Q: The target is a MarR family DNA-binding transcriptional regulator: MTSTARSLDATELGAYFALIEASSLLRHAVEQQLGEVAGLSYVQFQLLATLGDAPGGSRRMTDLADGVVYSRSGLTYQAQTLERRGLVTRAPAPDDERSVTVSITDEGRAVLADVLPGHVGVVDDLLLAPLTRQDVETLAEILTRARDHMRRTPPRSAARRRRRAAGPGATT

The starting binder is an antibody Fv: VH: EVQLVESGGGLVQPGGSLRLSCAASGFNFKYYVMHWVRQAPGKGLEWVSAITGGGSKTYYADSVKGRFTISRDNSKNTLYLQMNSLRAEDTAVYYCARELVPHPDFDVSVWGQGTLVTVSS VL: DIQMTQSPSSLSASVGDRVTITCQASQDIGVFLNWYQQKPGKAPKLLIYDASSLQTGVPSRFSGSGSGTDFTFTISSLQPEDIATYYCQQDLYEPYTFGQGTKVEIK

Backbone model:
């Protein structure tokens, strides 16, 4: 296998392209709904949802970065944007002044509660509507297995992003 | 159609008061930070004030702090600026603006056409 | 307060010329820098947000670059309809200050 370049067969290519395209279409639609309703990006919504589920509505920035597939610098930009809007606050952590804690505000919780039903509606209409219950169960099982495998792989892309962000004039 | 329409400008003597209004339509007003920006005749743009979507925080330029009060009524989709103790240097066109929200498919920046306030004896 | 210094205050150029305007912030503002165009008697119009992102519907001859404290706005080929005053604005820290403006004229 290693001596011969592997080609994806038609079924493997079909599954790969369908996953990429479906994910892109769904993300675009949720971005549209979030933007139209409340002027939120998907990343901003994801941050608010994560904080809303957190004990006390707070998480350290490093813990947020680990739980979301984004660089720390990109996440800092999004947290600053939400802070300008009054939806979160940022403060030094109680036990380490160098560490930043992000906390959802009451206004942030209200926005999250208002947008969530419509967000679920988009997911239902676009992804789930053409699927049987068995299809949904199979999809959850196979995608969870693939995602968990990807997460166990050392984060080489995160290390590369950090070096590139520091070098080529990346912002925030 | 997203629109902002200012009103309430006019001629006032120094020390007087005016209340500006900004009527918003075509978007969910209560989720957006709103701004007042002014421009004196022949001069540049000067940021004046901002208020968060729920009204929980307000911000002011030093030049107006203590004299101007920003407020909003989300049930009426209306932003307000109460201007007290007016001075000649407050003479300007006052613009209402919605916060800049980056998005590939929606208007990122929305401004009204402005209302003129003239402070003169 | 963050001071925003634009350079130059005014310029004249010929149709087709490359025009460059700089904006300097007194503190690090990351990429929270916007560029507006304003024509007489009109409200400002956003051209560039987040230092380099082009607003939908804005011609590709407009561009922005920079981060931190030093920012550049460029018109690659000046057109007659680009006669206006251009403003930079930071929107990271209140008060969200504007530069003093750059008036662009055709020779």
């Amino acid at each position: 296998m290693t001596s011969t370049a592997r080609s994806l067969d038609a079924t493997e290519l079909g599954a790969y392209f369908a996953l990429i395209e479906a994910s892109s279409l769904l993300r675009h639609a949720v971005e549209q709904q979030l933007g139209e309703v409340a002027g939120l990006s998907y990343v901003q919504f994801q941050l608010l949802a994560t904080l809303g589920d957190a004990p006390g509505g707070s998480r350290r920035m490093t813990d947020l970065a680990d739980g979301v597939v984004y660089s720390r610098s990109g996440l800092t930009y999004q947290a600053q944007t939400l802070e300008r809007r009054g939806l979160v606050t940022r403060a030094p952590a109680p036990d380490d002044e160098r560490s930043v804690t992000v906390s959802i505000t009451d206004e942030g919780r209200a926005v999250l509660a208002d947008v969530l039903p419509g967000h679920v509606g988009v997911v239902d209409d676009l992804l789930l509507a053409p699927l049987t219950r068995q299809d949904v169960e199979t999809l959850a099982e196979i995608l969870t297995r693939a995602r968990d495998h990807m997460r166990r792989t050392p984060p080489r892309s995160a290390a590369r992003r950090r070096r590139r962000a520091a070098g080529p004039g990346a912002t925030t | 159609e997203v629109q902002l329409v200012e009103s309430g400008g006019g001629l006032v003597q120094p020390g007087g008061s005016l209340r500006l209004s900004c009527a918003a339509s075509g978007f969910n007003f209560k989720y957006y930070v709103m701004h007042w920006v002014r421009q004196a005749p022949g001069k540049g743009l000067e940021w004046v004030s901002a208020i968060t979507g729920g009204g929980s925080k307000t911000y002011y330029a030093d030049s107006v702090k203590g004299r101007f009060t920003i407020s909003r009524d989300n049930s009426k989709n209306t932003l307000y600026l109460q201007m007290n103790s007016l001075r000649a240097e407050d003479t300007a066109v006052y613009y209402c603006a919605r916060e800049l929200v980056p998005h590939p498919d929606f208007d990122v920046s929305v401004w009204g056409q402005g209302t003129l306030v003239t402070v003169s004896s | 307060d963050i001071q925003m210094t634009q350079s130059p205050s005014s310029l004249s150029a010929s149709v087709g010329d490359r025009v460059t305007i700089t904006c300097q912030a007194s503190q690090d503002i990351g990429v929270f820098l916007n560029w507006y165009q304003q024509k007489p008697g009109k409200a400002p119009k956003l051209l560039i947000y987040d230092a380099s992102s082009l607003q939908t519907g804005v011609p590709s001859r407009f561009s922005g670059s920079g981060s931190g404290t030093d920012f550049t706005f460029t018109i690659s080929s000046l057109q007659p309809e680009d006669i206006a005053t251009y403003y930079c604005q930071q929107d990271l820290y209140e008060p969200y200050t504007f530069g003093q403006g750059t008036k662009v004229e055709i020779k």

Where do they meet?

A: Every structure and binding effect here is a computed prediction, not a measurement. Numbering runs sequentially along each chain. The heavy chain covers the target's helix and loop from E31 to G39, along with helical residues R85, E107, V111 and D114. The light chain meets target Y77, Q80 and R84.

Q: Heavy-chain K57, in CDR-H2, has no steady target contact. Could K to N at position 57 give a tighter hold?

A: Yes, a tighter hold is predicted, and this mutant becomes the current lead. N57 makes no steady contact either, but heavy-chain T52 gains a hydrogen bond to target E107, suggesting an indirect effect on the loop.

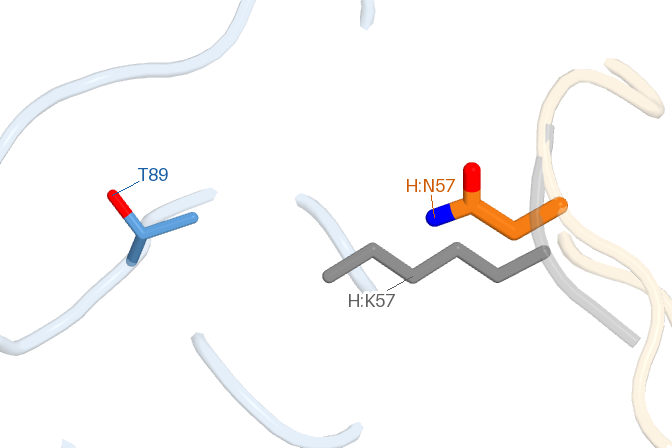
Heavy-chain K to N at position 57 near target T89, with the old side chain gray, the new orange and the target blue. In every panel, a dashed line is a polar contact in that particular model; the discussion ignores those that don't recur across predictions.

Q: Heavy-chain Y32 rests against target G39, and light-chain F32 against target Y77, Q80 and R84. What is your estimate for heavy-chain Y to S at position 32 with light-chain F to T at position 32?

A: It likely impairs binding severely. No reliable pose emerges, perhaps because small polar groups cannot fill the space of two rings.

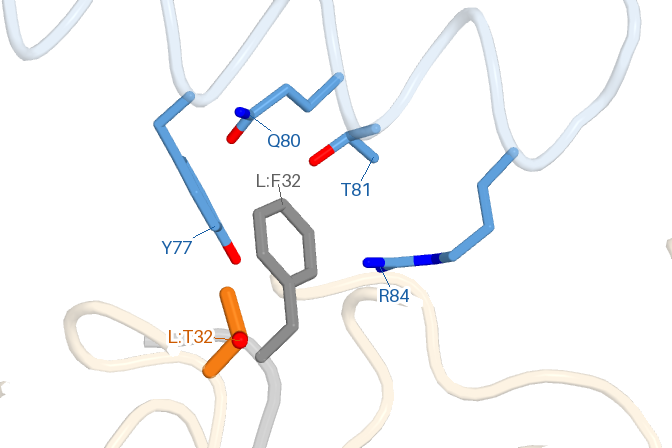
Light-chain F to T at position 32, with target Y77, Q80, T81 and R84.

Q: Heavy-chain D105 grazes target H28 and Q32, while light-chain D50 lies against target Y77 and hydrogen-bonds to it. Up, down or flat for D to N at position 105 with D to E at position 50?

A: Far down, the prediction says, with no dependable pose. The longer glutamate may disturb the Y77 contact, though neither replacement is isolated.

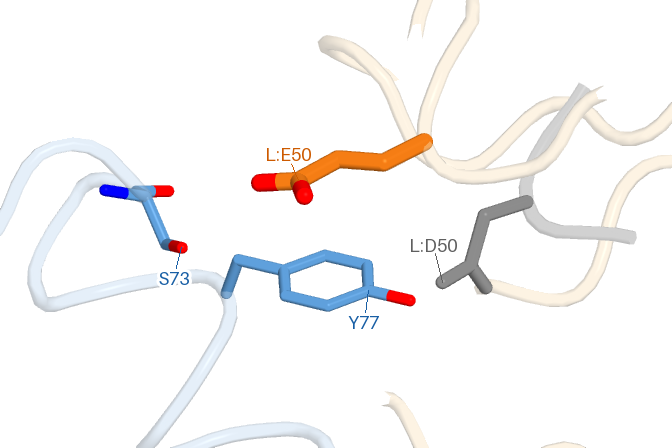
Light-chain D to E at position 50, with target S73 and Y77.

Q: Heavy-chain Y31 nestles against target V37, A38, V111 and D114, hydrogen-bonding to D114 and, through its backbone, R85. Heavy-chain G55 brushes target E107. Should I expect a boost from Y to F at position 31 with G to L at position 55?

A: No, expect a steep decline and an uncertain pose. Phenylalanine lacks a donor for D114, and leucine may strain the loop; either could be responsible.

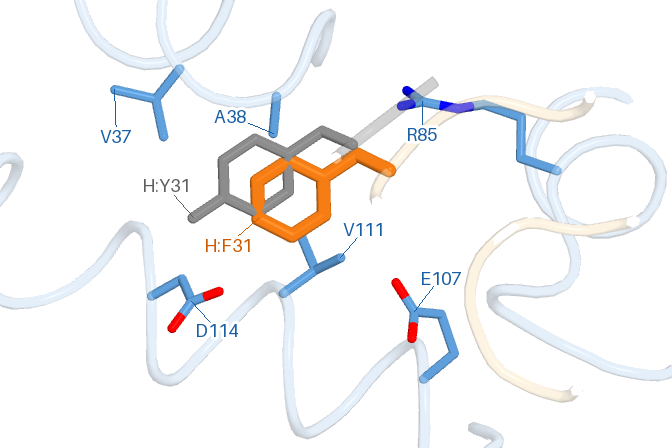
Heavy-chain Y to F at position 31, with target V37, A38, V111 and D114.

Q: The backbone of heavy-chain L100 hydrogen-bonds to target R84. Does L to F at position 100 make a weaker binder?

A: No, predicted binding is about unchanged, and the current lead stays. F100 only skims R84, heavy-chain E99 moves its salt bridge from target R85 to R84, and heavy-chain F106 leaves target Q32. The gain may offset the losses.

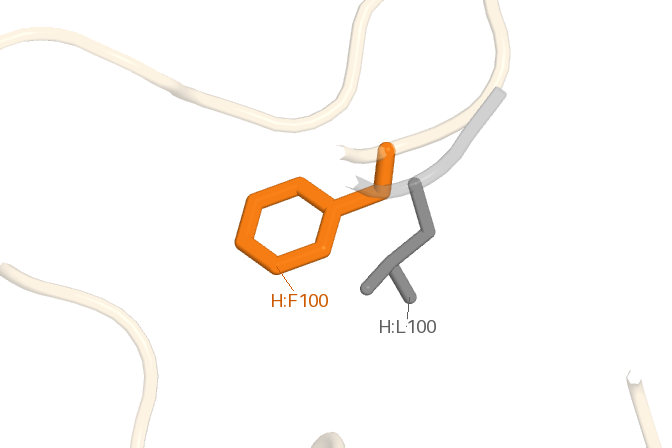
Heavy-chain L to F at position 100, with no target residue close enough to draw.

Q: Take heavy-chain L100 and light-chain D50 again, bonded to target R84 and Y77 respectively. Could L to E at position 100 with D to H at position 50 tighten the hold?

A: No, the predicted hold is much looser, with no clear pose. Histidine may fit poorly against Y77, or the added charge may unsettle CDR-H3.

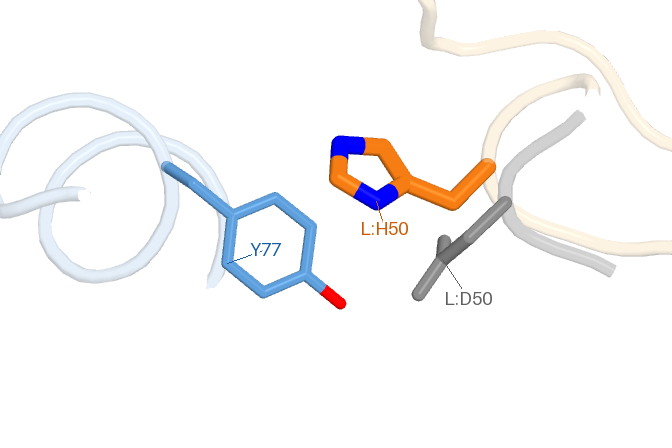
Light-chain D to H at position 50, laid onto the earlier design's pose beside target Y77.

Q: Heavy-chain S56 and the backbone of G54 both hydrogen-bond to target E107. Estimate the effect of G to N at position 54 with S to Y at position 56.

A: It likely impairs binding greatly, leaving the placement unresolved. This loop probably needs small residues to wrap around E107.

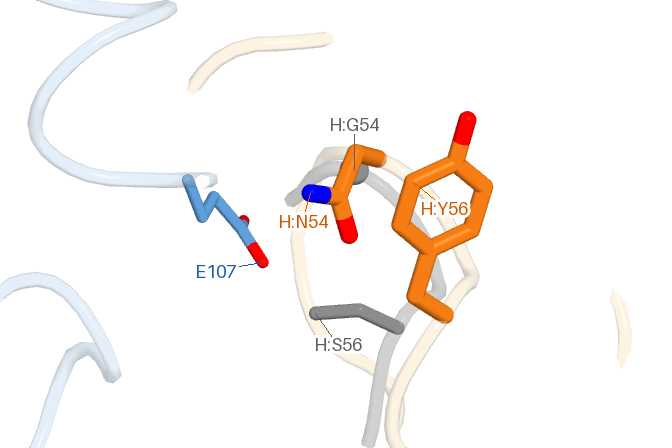
Heavy-chain G to N at position 54 and S to Y at position 56, laid onto the earlier design's pose beside target E107.

Q: Heavy-chain T52 also hydrogen-bonds to target E107. Up, down or flat for T to R at position 52?

A: Sharply down in the prediction, without a trustworthy pose. Arginine complements glutamate's charge, but is probably too long for the space threonine occupies.

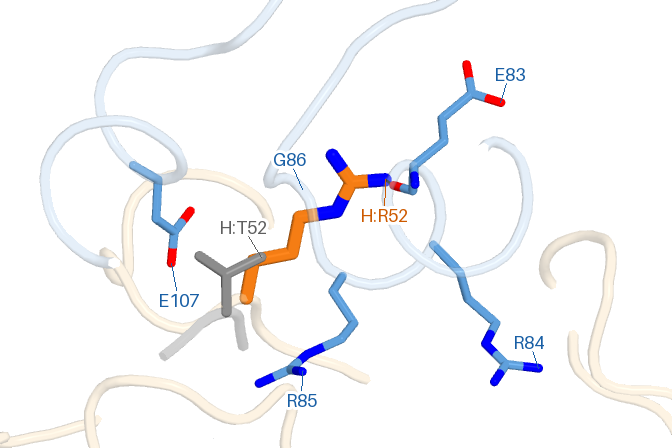
Heavy-chain T to R at position 52, with target E83 through G86 and E107.

Q: Heavy-chain V33 leans on target R85, and heavy-chain D105 grazes target H28 and Q32. Should V to Y at position 33 with D to R at position 105 boost binding?

A: No, expect a large decline. Both add bulk that could crowd the interface, but no reliable contacts are available to explain it.

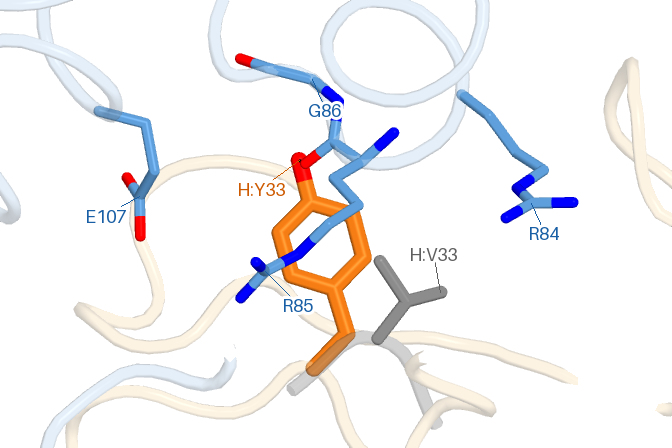
Heavy-chain V to Y at position 33, with target R84, R85, G86 and E107.

Q: Light-chain F32 touches target Y77, Q80 and R84, and light-chain L92 also touches Q80. Does F to Y at position 32 with L to Q at position 92 weaken the binder?

A: Yes, it is predicted to be much weaker, with no settled pose. Added polarity may suit these packing positions poorly.

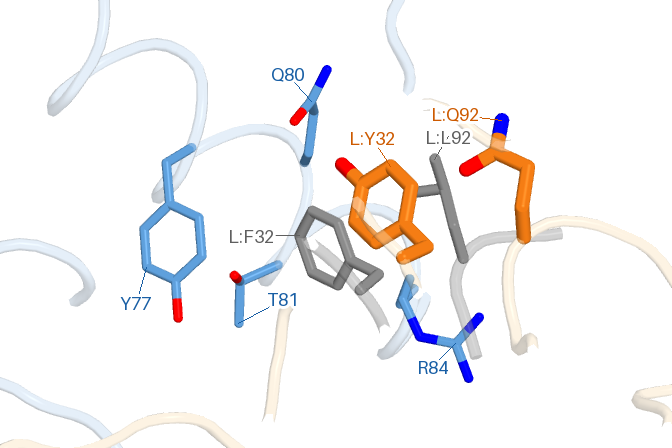
Light-chain F to Y at position 32 and L to Q at position 92, with target Y77, Q80 and R84.

Q: At those same light-chain contacts, could F to T at position 32 with L to I at position 92 tighten the hold?

A: No, the computed hold is far looser and the pose uncertain. Losing the ring may cost packing, and isoleucine branches differently from leucine.

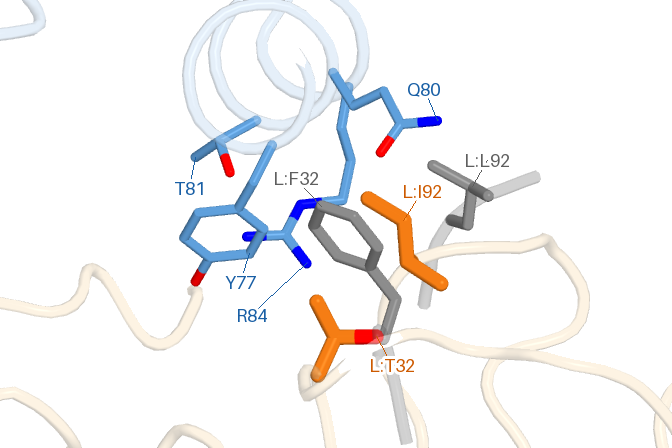
Light-chain F to T at position 32 and L to I at position 92, with target Y77, Q80 and R84.

Q: Estimate light-chain L to F at position 92 alone, where leucine meets target Q80.

A: It likely impairs binding heavily, and no convincing pose remains. Both residues are hydrophobic, so size and shape appear to matter.

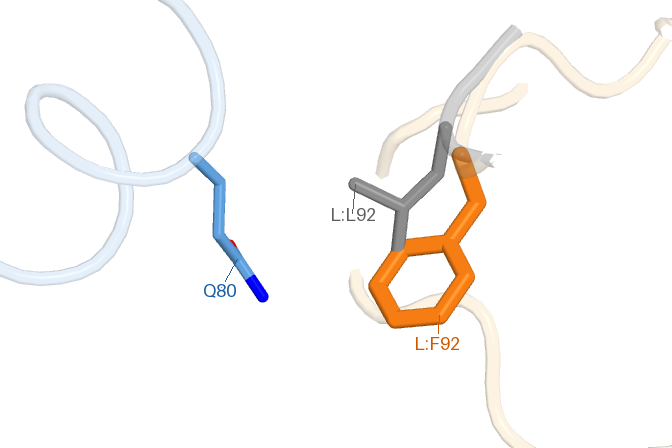
Light-chain L to F at position 92, laid onto the earlier design's pose beside target Q80.

Q: Heavy-chain K30 forms a salt bridge with target D114, and light-chain V31 touches target Y77. Up, down or flat for K to R at position 30 with V to I at position 31?

A: Predicted far down, with no dependable pose. Both replacements are conservative, and the contacts do not explain so large a drop.

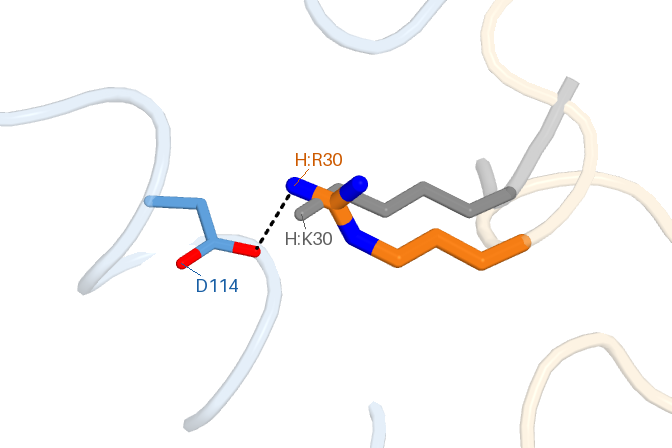
Heavy-chain K to R at position 30, with target D114.

Q: Heavy-chain Y31 sits among target V37, A38, V111 and D114, while heavy-chain D105 hardly reaches target H28 and Q32. Should I expect a boost from Y to H at position 31 with D to N at position 105?

A: Yes, a boost is likely, and both enter the current lead. H31 keeps the hydrogen bonds to target D114 and R85, while N105 packs against Q32 and hydrogen-bonds to it. Target E107 gains backbone bonds from heavy-chain G55 and S56 and loses one from G53. The neutral amide may suit Q32, which lies near acidic target residues, but neither replacement earns sole credit. N105's tolerance here suggests that light-chain E50 caused their earlier joint decline.

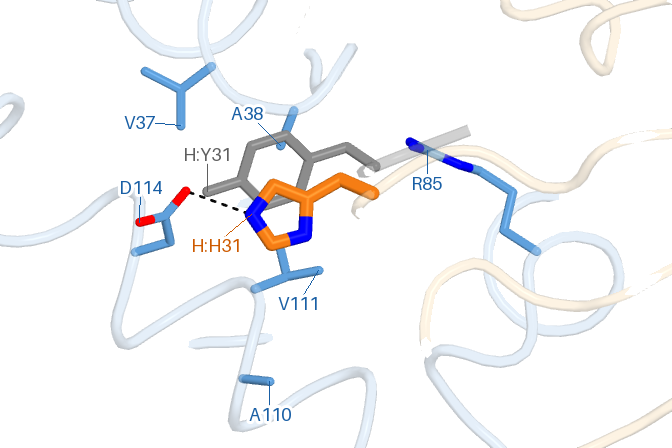
Heavy-chain Y to H at position 31, with target A38, R85, V111 and D114.

Q: Heavy-chain E99 lies against target R85 in a salt bridge. Does E to D at position 99 weaken the binder?

A: No, modelled binding is about the same, and the current lead keeps E99. D99 pairs with target R84 instead, while light-chain F32 loses its R84 contact. Either arginine seems an acceptable partner.

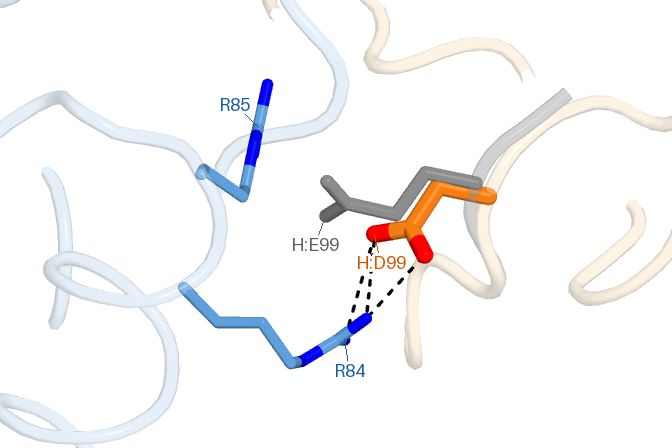
Heavy-chain E to D at position 99, with target R84 and R85.

Q: Light-chain G30 and E94 have no lasting target contacts. Could G to N at position 30 with E to R at position 94 tighten the hold?

A: Yes, a tighter hold is predicted, making this the current lead. N30 hydrogen-bonds to target Q80, and R94 to the backbone of target R84. Heavy-chain E99 switches from target R85 to R84, heavy-chain H103 bonds to target L40's backbone, and light-chain F32 reaches target T81. The added hydrogen bonds plausibly help, though their separate contributions are unknown.

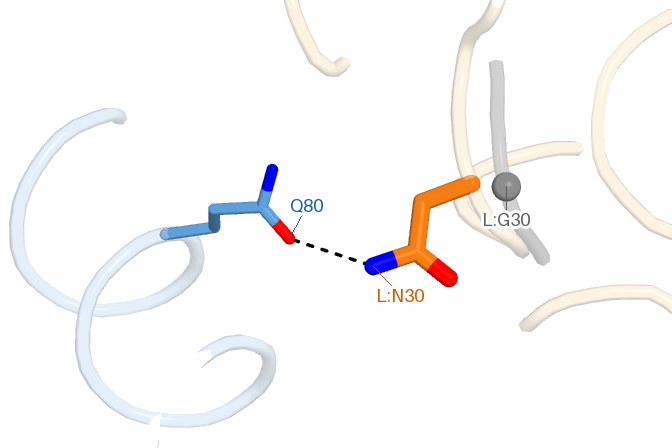
Light-chain G to N at position 30, with target Q80.

Q: Heavy-chain E99 and light-chain D91 now both form salt bridges with target R84. Estimate E to Y at position 99 with D to N at position 91.

A: It likely impairs binding severely. N91 still hydrogen-bonds to R84, but Y99 has no steady contact, heavy-chain L100 loses its R84 bond, and light-chain F32 leaves target T81. Removing both negative charges around the arginine is the probable cause.

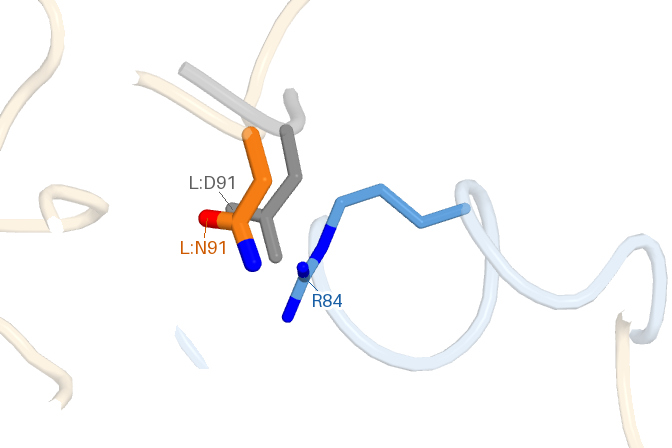
Light-chain D to N at position 91, with target R84.

Q: Which design comes out best?

A: The one carrying heavy-chain H31, N57 and N105 with light-chain N30 and R94. It is predicted to bind far better than the start, with moderate confidence in its interface: VH: EVQLVESGGGLVQPGGSLRLSCAASGFNFKHYVMHWVRQAPGKGLEWVSAITGGGSNTYYADSVKGRFTISRDNSKNTLYLQMNSLRAEDTAVYYCARELVPHPNFDVSVWGQGTLVTVSS VL: DIQMTQSPSSLSASVGDRVTITCQASQDINVFLNWYQQKPGKAPKLLIYDASSLQTGVPSRFSGSGSGTDFTFTISSLQPEDIATYYCQQDLYRPYTFGQGTKVEIK

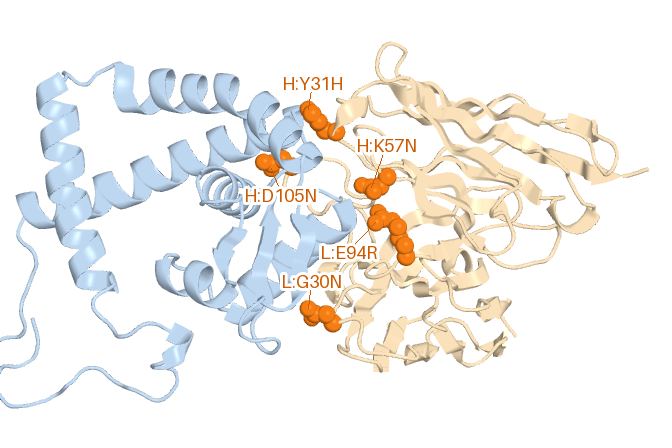
The final complex, with the target pale blue, the binder pale orange and side chains differing from the start as orange spheres.

Q: What does this target want from a binder?

A: The predictions favor acids at heavy-chain 99 and light-chain 91 facing target R84, and small residues at heavy-chain 52 to 56 hydrogen-bonding to target E107. Target D114 pairs with heavy-chain K30 and a ring that can donate a hydrogen bond at heavy-chain 31. Light-chain F32, D50 and L92 fit the target helix bearing Y77 and Q80. Around that core, the favored design adds hydrogen bonds through heavy-chain N105 and light-chain N30 and R94, with heavy-chain N57 apparently helping indirectly.

The predictions argue against arginine at heavy-chain 52 and phenylalanine at light-chain 92. Less certainly, since the replacements come in pairs, they discourage enlarging the CDR-H2 glycines, replacing light-chain F32 or D50, or removing both acids beside target R84.